The target is a solute-binding protein family 3/N-terminal domain-containing protein.

Target sequence: MTFKLNRRTVVGAAILALAPVFSAHADALDDIKKRGTIRVGVLSELPPWGFVDASGKNVGYDVDVAELIGKKLGVKVELVSMNVAARIAQVMTGKVDVLAATMGMYPDRAKVVQFTKPYAALSIIVIAKKADNISKLEDLAGKKIGVTRAAAQDTAITQAAPAGATIQRFDDDAAVVQALLAGQVDVIGGNNTYLLNIKKAMPDSTFEQKVVINRQYMGVAMKPGQKEFNARLNQIIDEIKASGELNAISKKWTGQDLPELVTELPGVPFTVQ

Starting binder sequence: MKLDEIMKEAEEIFNKAFNGMSVEEIQEEVVDYPEDSVVGAYLIEEDGQRYLVLEFNLEGGVLDLNLVKVRKPVPKD

Computed backbone of the complex, before any changes:
Amino acid sequence: MTFKLNRRTVVGAAILALAPVFSAHADALDDIKKRGTIRVGVLSELPPWGFVDASGKNVGYDVDVAELIGKKLGVKVELVSMNVAARIAQVMTGKVDVLAATMGMYPDRAKVVQFTKPYAALSIIVIAKKADNISKLEDLAGKKIGVTRAAAQDTAITQAAPAGATIQRFDDDAAVVQALLAGQVDVIGGNNTYLLNIKKAMPDSTFEQKVVINRQYMGVAMKPGQKEFNARLNQIIDEIKASGELNAISKKWTGQDLPELVTELPGVPFTVQ
Amino acid sequence: MKLDEIMKEAEEIFNKAFNGMSVEEIQEEVVDYPEDSVVGAYLIEEDGQRYLVLEFNLEGGVLDLNLVKVRKPVPKD
């Protein structure tokens, strides 16, 4: 057996003193409360979820959720900025206590990390003028639909669009939005954060969400097996939903009310065990 | 990014990461891997077989919604 614990190092008394003590706790909640700080992994480059602003500060939807968690726990929040690829490794190696890092809740990930209840959703939607009578995918027949090439909305619209719809693909999100504003396409596929950008670019526009094609839910993630910590975090998520604080975060960062969040997801338990 | 490009990139990452590394070393190395395409790396166990899973974003638009998973069997020890 060849472990990376080729610690020929040795066998010092310090090794014995440290390793058993760390494994004695079944749950991080007590340690966090004693430390007075929760370490929360957040993204550095994904507005509006988690990013670094012009002053070098971590901000976003996920950051605001992390701050509410710290407040409800009665501890300080230490934000640890990271890129997307680092998320799971950082929580699994103990560099952070939790991830509030736009973590999609998928069954394979749930084999490795414990998710809480969802605190957000990312939606693939169809956007069109308020006056357009579009309430279901079949209403896109005969329409020109703009999407960003190879984006999730391209895949979703390509699979779901009715016969007679024409799909135009553009190189980036800005080109898609511009094509909509210029009338080059009738509708666009995008995510639920596009409407904020459209409103900023054309404040008098009446573009709105018409159809939701798909949703992905985000949960806080932690190391597996932390029953008390998981339960407390789920309770906090319930509290900030009931108080309206989570809805306020959603309106602030996406321009929209909090979408309905599921109470269960196949293959993704919200509770330890 | 096209599927064949993803599969080629995944194989390059697997080859670099598996060249004599332990599971822990692989996890640490993935943190430094190309940031524009890899959105996750982790180990799972299914039916007695351990796999290293790499997750890719086909497009940079919406994180994780257009996710491609590539996985390779790895020894348990």
């Amino acid at each position: 057996m060849t472990f990376k614990l080729n610690r020929r190092t040795v066998v010092g008394a310090a090794i014995l003193a440290l390793a058993p003590v760390f494994s004695a706790h079944a749950d991080a909640l007590d340690d966090i409360k004693k430390r007075g700080t929760i370490r929360v992994g957040v993204l550095s480059e994904l507005p509006p979820w988690g990013f670094v602003d012009a002053s070098g500060k971590n901000v976003g939807y996920d950051v605001d959720v992390a701050e509410l968690i710290g407040k409800k726990l009665g501890v300080k929040v230490e934000l640890v900025s990271m890129n997307v690829a680092a998320r799971i490794a950082q929580v699994m190696t103990g560099k952070v206590d939790v991830l509030a890092a736009t973590m999609g809740m998928y069954p394979d990930r749930a084999k490795v990390v414990q998710f809480t209840k969802p605190y957000a959703a990312l939606s693939i939607i169809v956007i069109a003028k308020k006056a357009d009578n579009i309430s279901k995918l079949e209403d896109l027949a005969g329409k020109k639909i703009g999407v960003t090439r190879a984006a999730a909305q391209d895949t979703a619209i390509t699979q779901a669009a009715p016969a007679g719809a024409t799909i135009q693909r553009f190189d980036d999100d800005a080109a898609v939005v511009q094509a909509l504003l210029a009338g080059q396409v009738d509708v666009i596929g995008g995510n639920n954060t596009y409407l904020l950008n459209i409103k900023k670019a054309m404040p008098d526009s009446t573009f709105e969400q018409k159809v939701v094609i798909n949703r992905q839910y985000m949960g806080v993630a932690m190391k597996p097996g932390q029953k008390e910590f998981n339960a407390r975090l789920n309770q906090i998520i319930d509290e900030i939903k009931a108080s309206g604080e989570l809805n306020a975060i959603s309106k602030k960062w996406t321009g929209q009310d909090l979408p309905e969040l599921v109470t269960e997801l196949p293959g993704v338990p919200f509770t330890v065990q | 990014m096209k599927l064949d490009e993803i599969m080629k990139e995944a194989e390059e990452i697997f080859n670099k990461a598996f060249n004599g590394m332990s599971v822990e070393e692989i996890q640490e190395e993935v943190v430094d891997y190309p940031e524009d395409s890899v959105v996750g790396a982790y180990l799972i166990e299914e039916d007695g077989q351990r796999y290293l899973v790499l997750e890719f974003n086909l497009e940079g638009g919406v994180l994780d919604l257009n996710l491609v998973k590539v996985r390779k069997p790895v020894p348990k020890d």

All structures and binding effects described here are computed predictions, not measurements.

## Trial 1: L54V/L63P

Binder L54, in strand 2, has no lasting contact with the target, while L63, in a loop, rests against target L46 and V84. With both replacements, the modelled interaction gets much stronger, and this design becomes the parent.

V54 stays off the interface, and P63 keeps the leucine's partners. The pose shifts: binder V39 trades its backbone hydrogen bond to target R87 for one to the backbone of A85, and binder D64 stops leaning on target Y106. Proline may stiffen the loop while still offering a nonpolar surface, but its effect cannot be separated from that of V54.

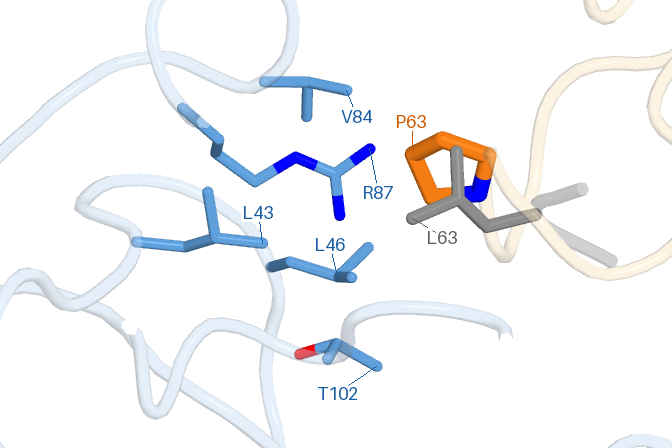
L63P near target L46, V84 and R87, with the old side chain gray, the new one orange and target residues blue. These views use one predicted model apiece and draw its polar contacts as dashes; some don't hold up in repeat predictions, and the text doesn't count them.

## Trial 2: V30I/Y33K

In helix 2, binder V30 only grazes target A85, and Y33, in the following loop, makes no regular contact. The modelled interaction gets stronger, so this variant is the new parent.

I30 sits properly against A85, plausibly thanks to its extra carbon, while K33 stays clear. Binder V39 loses its backbone bond to A85, but the N-terminal region gains contacts: M1 with target D154, I6 with A150, and E9 with R149 through a salt bridge. Either replacement could be responsible.

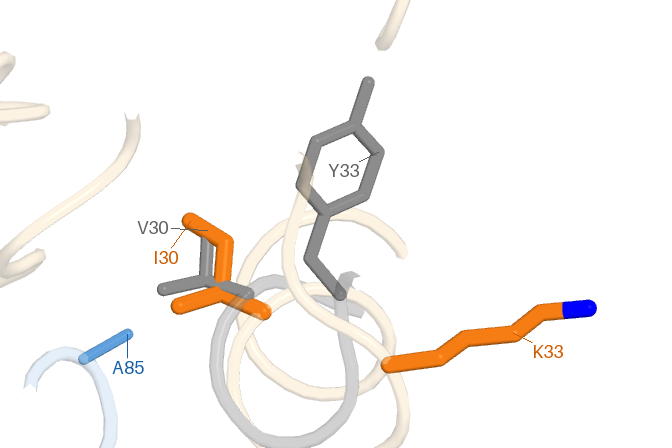
V30I/Y33K beside target A85.

## Trial 3: L43I/L58Q

Binder L43, in strand 1, brushes target V112, and the loop residue L58 brushes R149 and A150. The pair makes the modelled interaction much weaker, and the trial 2 design remains the parent.

I43 still only brushes V112. Q58 hydrogen-bonds to target T155, but binder M1 lets go of A150 and D154. The new polar contact may not make up for a loosened N-terminus.

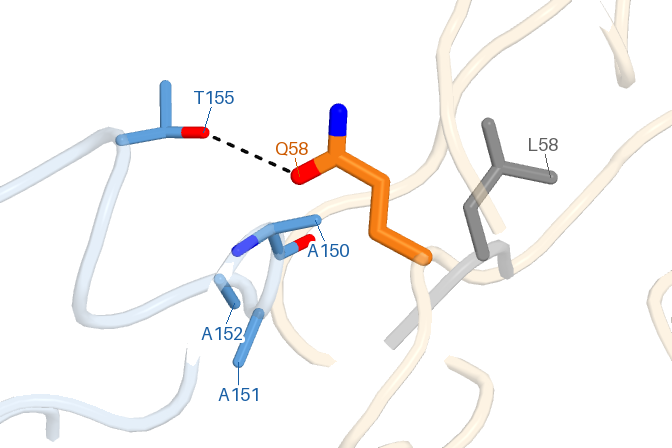
L58Q with target A150, A151, A152 and T155.

## Trial 4: I30L/V31I

These replacements are neighbors in helix 2, where binder I30 lies against target A85 and V31 skims N83 and A89. Conservative as they are, the modelled interaction becomes far weaker, and the parent is kept.

L30 retains A85, and both new residues form backbone hydrogen bonds to target N83. However, binder M1 loses contacts with target D154 and T158, and I6 leaves A150. Altered side-chain shapes may reseat the helix at the expense of distant contacts.

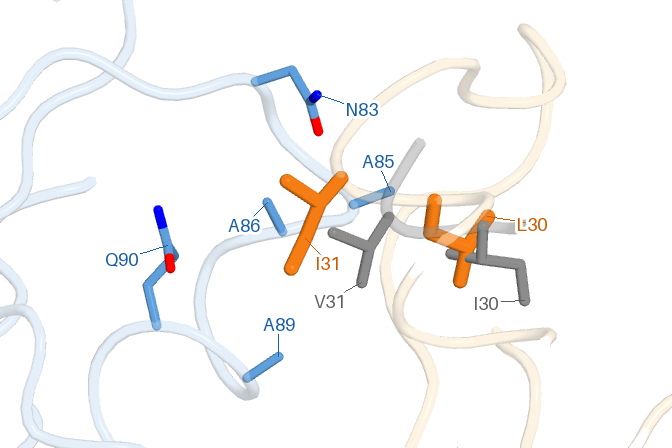
I30L/V31I near target N83, A85 and A89.

## Trial 5: E9Q/L58M

Binder E9, in helix 1, forms a salt bridge with target R149, and L58 lightly touches R149 and A150. The result is a weaker modelled interaction, so the parent stands.

Neither Q9 nor M58 holds a contact. Glutamine resembles glutamate in size but lacks the charge that attracts arginine, which probably contributes. Binder M1, L65 and N66 also lose contacts with target D154, Q216 and A150, respectively.

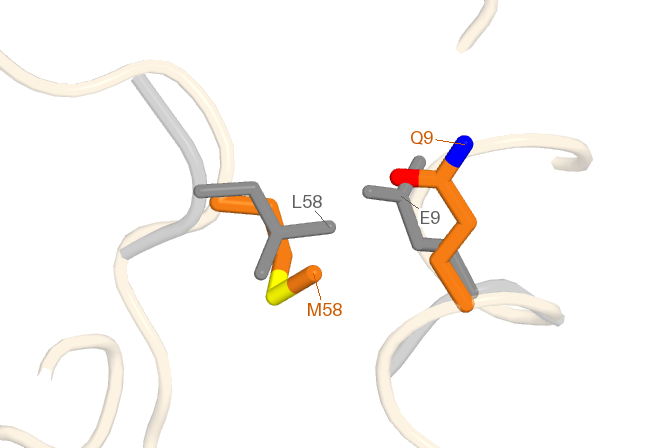
E9Q/L58M, with the old binder laid onto the new pose and no target residue close enough to draw.

## Trial 6: D64Q/L67A

The binder's loop residue D64 forms salt bridges with target R87 and R109 and hydrogen bonds involving G104 and Y106. Nearby, binder L67 leans on target Y106. The modelled interaction weakens sharply, and both replacements are dropped.

Q64 gives up that network and touches target A151 instead, while A67 reaches nothing. Binder L65 gains a backbone bond to Y106 but leaves target N191. Removing a negative charge from between arginines is a likely cost, though the shortened side chain at 67 may matter too.

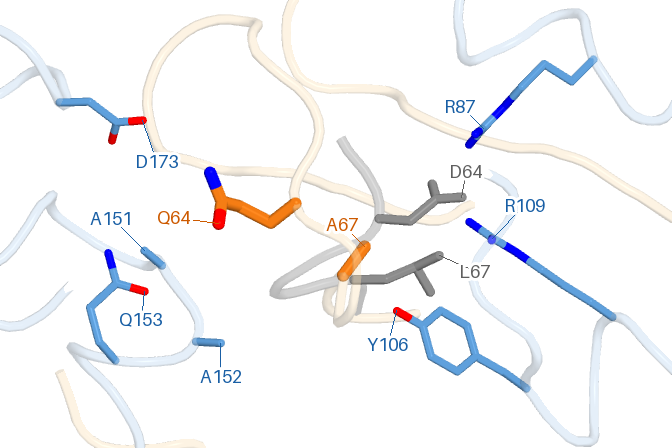
D64Q/L67A with target R87, Y106, R109 and A151.

## Trial 7: P63Y/N66Y

In the same loop, binder P63 contacts target L46 and V84, while N66 lies against A151 and A152 and hydrogen-bonds to the backbone of A150. With tyrosines here, the modelled interaction is much weaker, and the parent is unchanged.

Y63 keeps only L46, and Y66 exchanges the asparagine's partners for target T155. Binder M1 also leaves A150 and D154. The rings may be too bulky for the places their predecessors occupy.

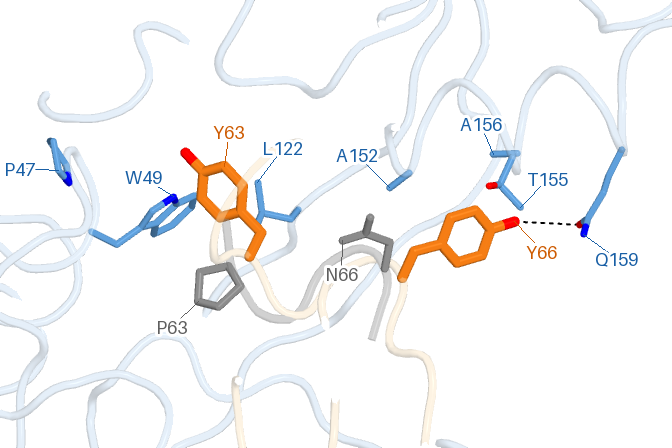
P63Y/N66Y near target W49, L122, A152 and T155.

## Trial 8: P63L/L67F

Binder P63, which touches target L46 and V84, returns to leucine, and L67, against target Y106, becomes aromatic. A large weakening of the modelled interaction follows, leaving the parent in place.

L63 holds L46 but not V84, and F67 touches target R109 as well as Y106. Binder M1 and I6 lose contacts again. The result fits a benefit from proline at 63, although F67 could also be the cause.

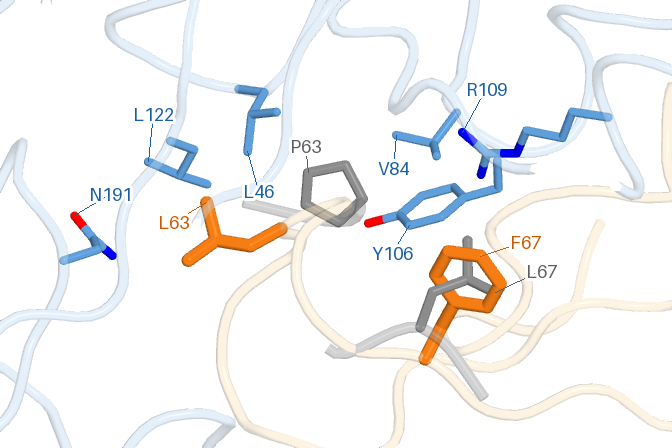
P63L/L67F with target L46, V84, Y106 and R109.

## Trial 9: V31S/K69Y

Binder V31 skims target N83 and A89, and K69, in strand 3, forms a salt bridge with target D108. The modelled interaction gets weaker, and the parent carries on.

S31 makes no lasting contact, Y69 merely grazes D108, and binder M1 loses its bonds to target D154 and T158. Neutral tyrosine cannot reproduce lysine's charge pairing, a plausible part of the loss.

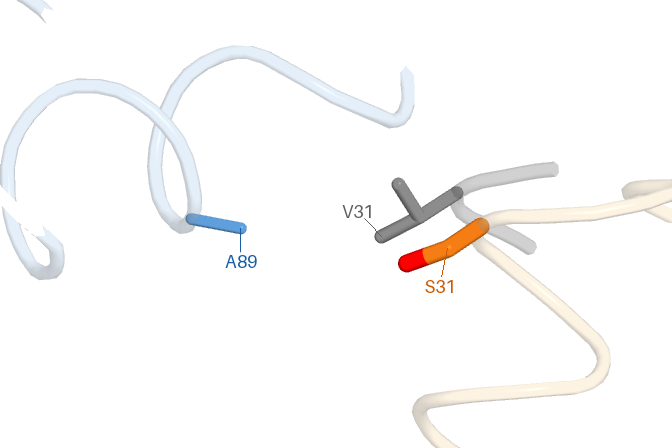
V31S beside target A89.

## Trial 10: Y42L/E59M

From strand 1, binder Y42 lies against target I88, D108, R109 and V112. The loop residue E59 touches target A151 and sits near the like-charged D173. Together, the replacements weaken the modelled interaction and are not kept.

L42 retains the tyrosine's partners, and M59 removes the charge conflict while spreading over target A150, A151 and A152. Yet binder I6, E9 and L65 lose target A150, R149 and Q216, respectively. These distant losses may outweigh an apparent local improvement.

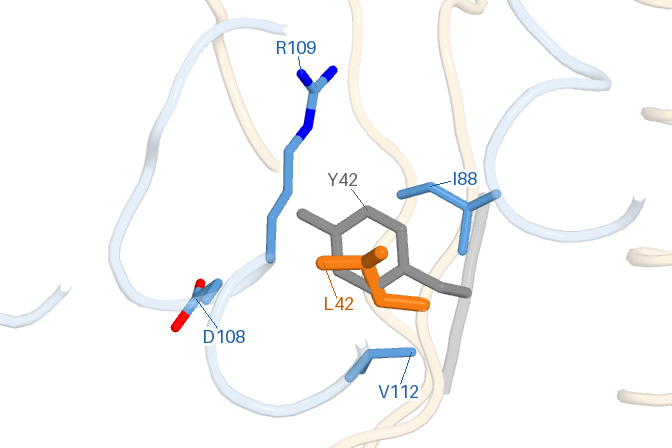
Y42L among target I88, D108, R109 and V112.

## Trial 11: P34T/G40D

The binder's loop residue P34 rests on target N83 and A85, and G40, in strand 1, just reaches A85. Here the modelled interaction gets far weaker, so the parent stays.

T34 loses the proline's contacts, and D40 presses against target I88. The parent's backbone hydrogen bond from binder V39 to target R87 disappears. A carboxylate beside a nonpolar side chain is probably costly, and threonine may leave the loop less ordered.

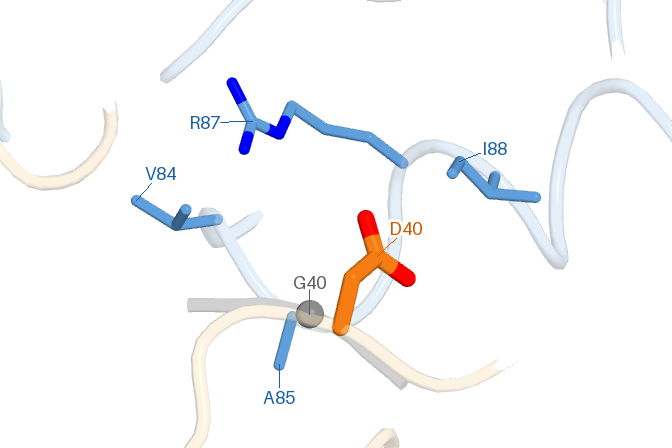
G40D near target V84, A85, R87 and I88.

## Trial 12: I6T/L67N

Binder I6, in helix 1, contacts target A150, and L67 contacts target Y106. Making both polar leaves the modelled interaction much weaker, and the variant is set aside.

T6 disengages, while N67 stays against Y106 and adds a backbone hydrogen bond to it. The pose shifts, with binder E59 reaching target T155 and L65 reaching A152, but M1 leaving A150 and D154. The new polar bonds apparently do not repay the lost nonpolar surface.

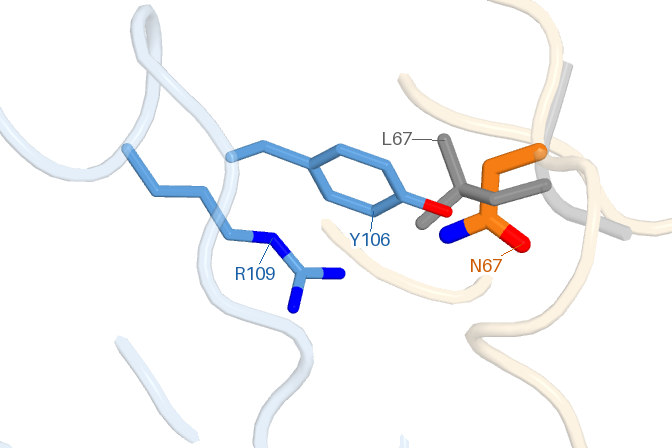
L67N beside target Y106 and R109.

## Trial 13: M1I/V39I

Binder M1 lies along target R149, A150 and D154, and its backbone bonds to D154 and T158. V39, in strand 1, touches target V84 and has a backbone bond to R87. The modelled interaction weakens, and the parent is retained.

I1 keeps the hydrogen bonds but otherwise rests only on A150. I39 keeps V84 but not the R87 bond, and binder I6 and E9 lose their partners. Branched isoleucine may follow the surface less well than flexible methionine, though I39 may share the cost.

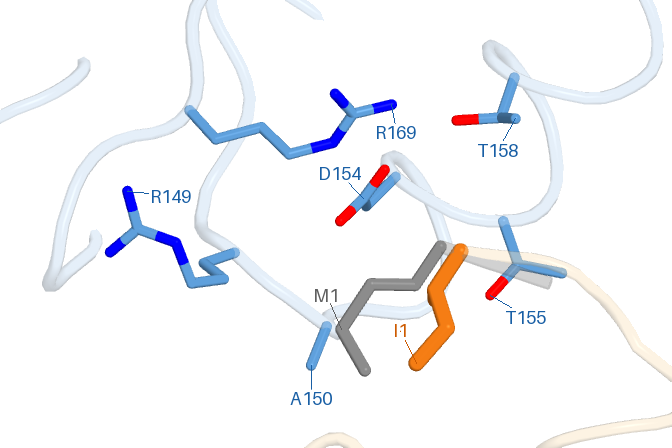
M1I with target R149, A150, D154 and T158.

## Trial 14: A41N/Y42H

In strand 1, binder A41 grazes target A85, and Y42 spans I88, D108, R109 and V112. This pair gives a weaker modelled interaction and is discarded.

H42 loses I88, which N41 only brushes. The smaller, more polar ring may cover this partly nonpolar patch less well, but the asparagine's effect is not isolated.

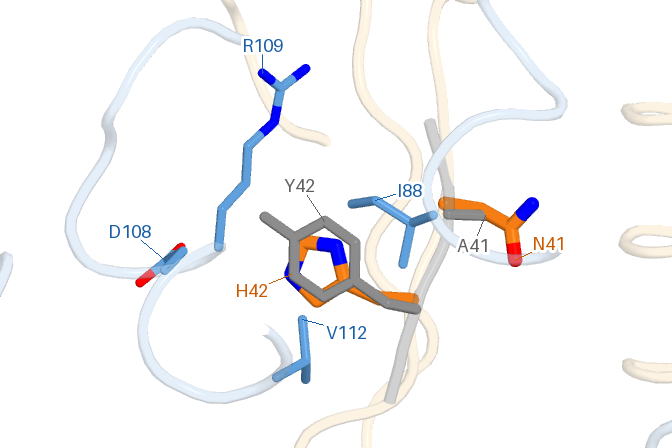
A41N/Y42H near target I88, D108, R109 and V112.

## Trial 15: V39P/L65Q

Binder V39 contacts target V84 and bonds through its backbone to R87, while the loop residue L65 nestles against L122, N191 and Q216. The modelled interaction gets drastically weaker, and the parent stays as it is.

No reliable pose emerges, so new contacts cannot be described. Proline lacks a backbone NH and may distort strand 1, and glutamine is probably a poorer partner for target L122.

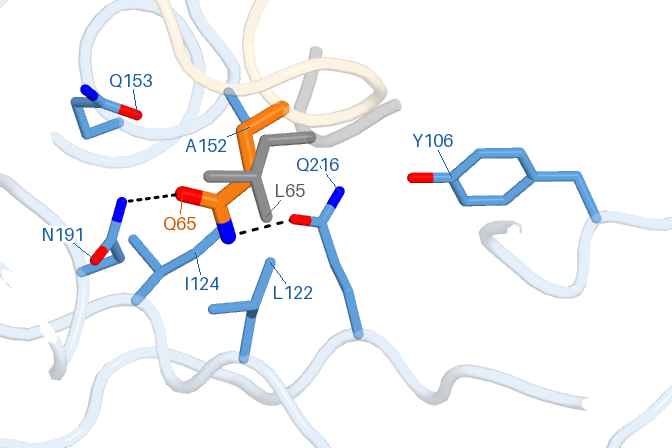
L65Q with target L122, N191 and Q216.

## Trial 16: V39R/Y42W

Both strand 1 residues grow: binder V39, beside target V84 and R87, and Y42, against I88, D108, R109 and V112. The modelled interaction is far weaker, and neither replacement is adopted.

R39 and W42 keep their predecessors' partners, so local contacts do not explain the result. Binder M1 does lose contacts with target A150, D154 and T158, perhaps because the added bulk alters how the binder sits.

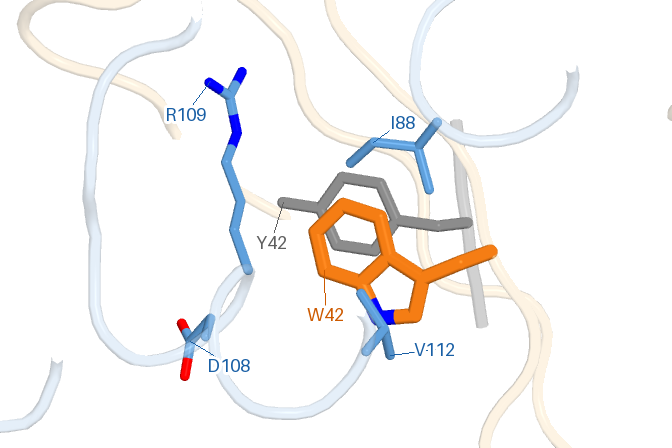
Y42W among target I88, D108, R109 and V112.

## Trial 17: E55I/L58I

Binder E55, in strand 2, lies against target R109 and forms a salt bridge with it, while L58 brushes R149 and A150. With isoleucine at both positions, the modelled interaction becomes much weaker, and the parent is kept.

The prediction gives no trustworthy pose. Isoleucine cannot pair with arginine's charge, which is a plausible cause, but the other variants at 58 also weaken the modelled interaction, each alongside a second replacement.

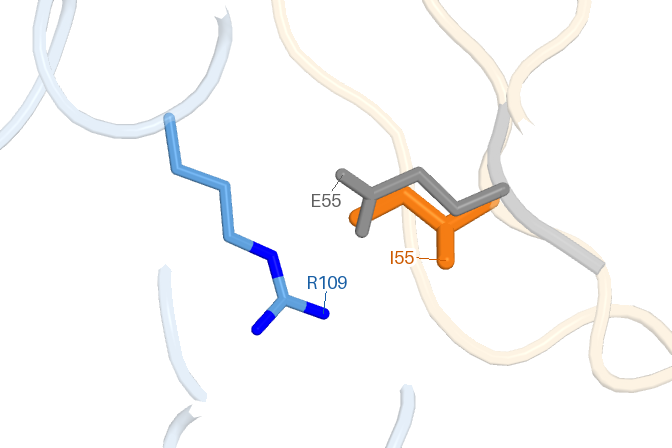
E55I near target R109, with the variant laid onto the earlier design's pose.

## The overall best design

The trial 2 design, carrying V30I/Y33K/L54V/L63P, is best overall. Its modelled interaction is much stronger than that of the starting binder, and its interface is predicted with confidence.

Final sequence: MKLDEIMKEAEEIFNKAFNGMSVEEIQEEIVDKPEDSVVGAYLIEEDGQRYLVVEFNLEGGVPDLNLVKVRKPVPKD

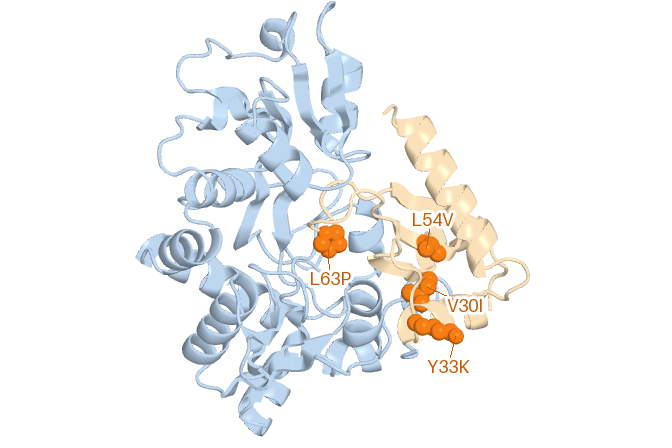
The whole final complex, with the target pale blue, the binder pale orange and side chains that differ from the start as orange spheres.

## What this target wants

Every trial changes a pair of residues, so preferences at single positions are inferences. The predictions favor complementary charges: binder D64 against target R87 and R109, E55 against R109, E9 against R149, and K69 against D108. Binder E46 and R71 also pair with target K111 and D108, respectively, but are untested.

They also favor closely fitting, largely nonpolar side chains. In the binder's central loop, these are proline at 63 against target L46 and V84, leucine at 65 against L122, and leucine at 67 against Y106, with a small polar N66 bonding to the backbone of target A150. Binder I30, P34 and V39 cover target N83 to A85, and Y42 spans I88 to V112. Binder M1 and I6 hold the region around target A150, and their contacts often fade in variants predicted to be weaker.

The predictions argue against neutralizing salt bridges, making nonpolar contacts polar, and adding bulk at binder positions 39, 42, 63 and 66. They also discourage proline at 39 and a charge at 40. A new local contact is worth judging against what the rest of the interface loses.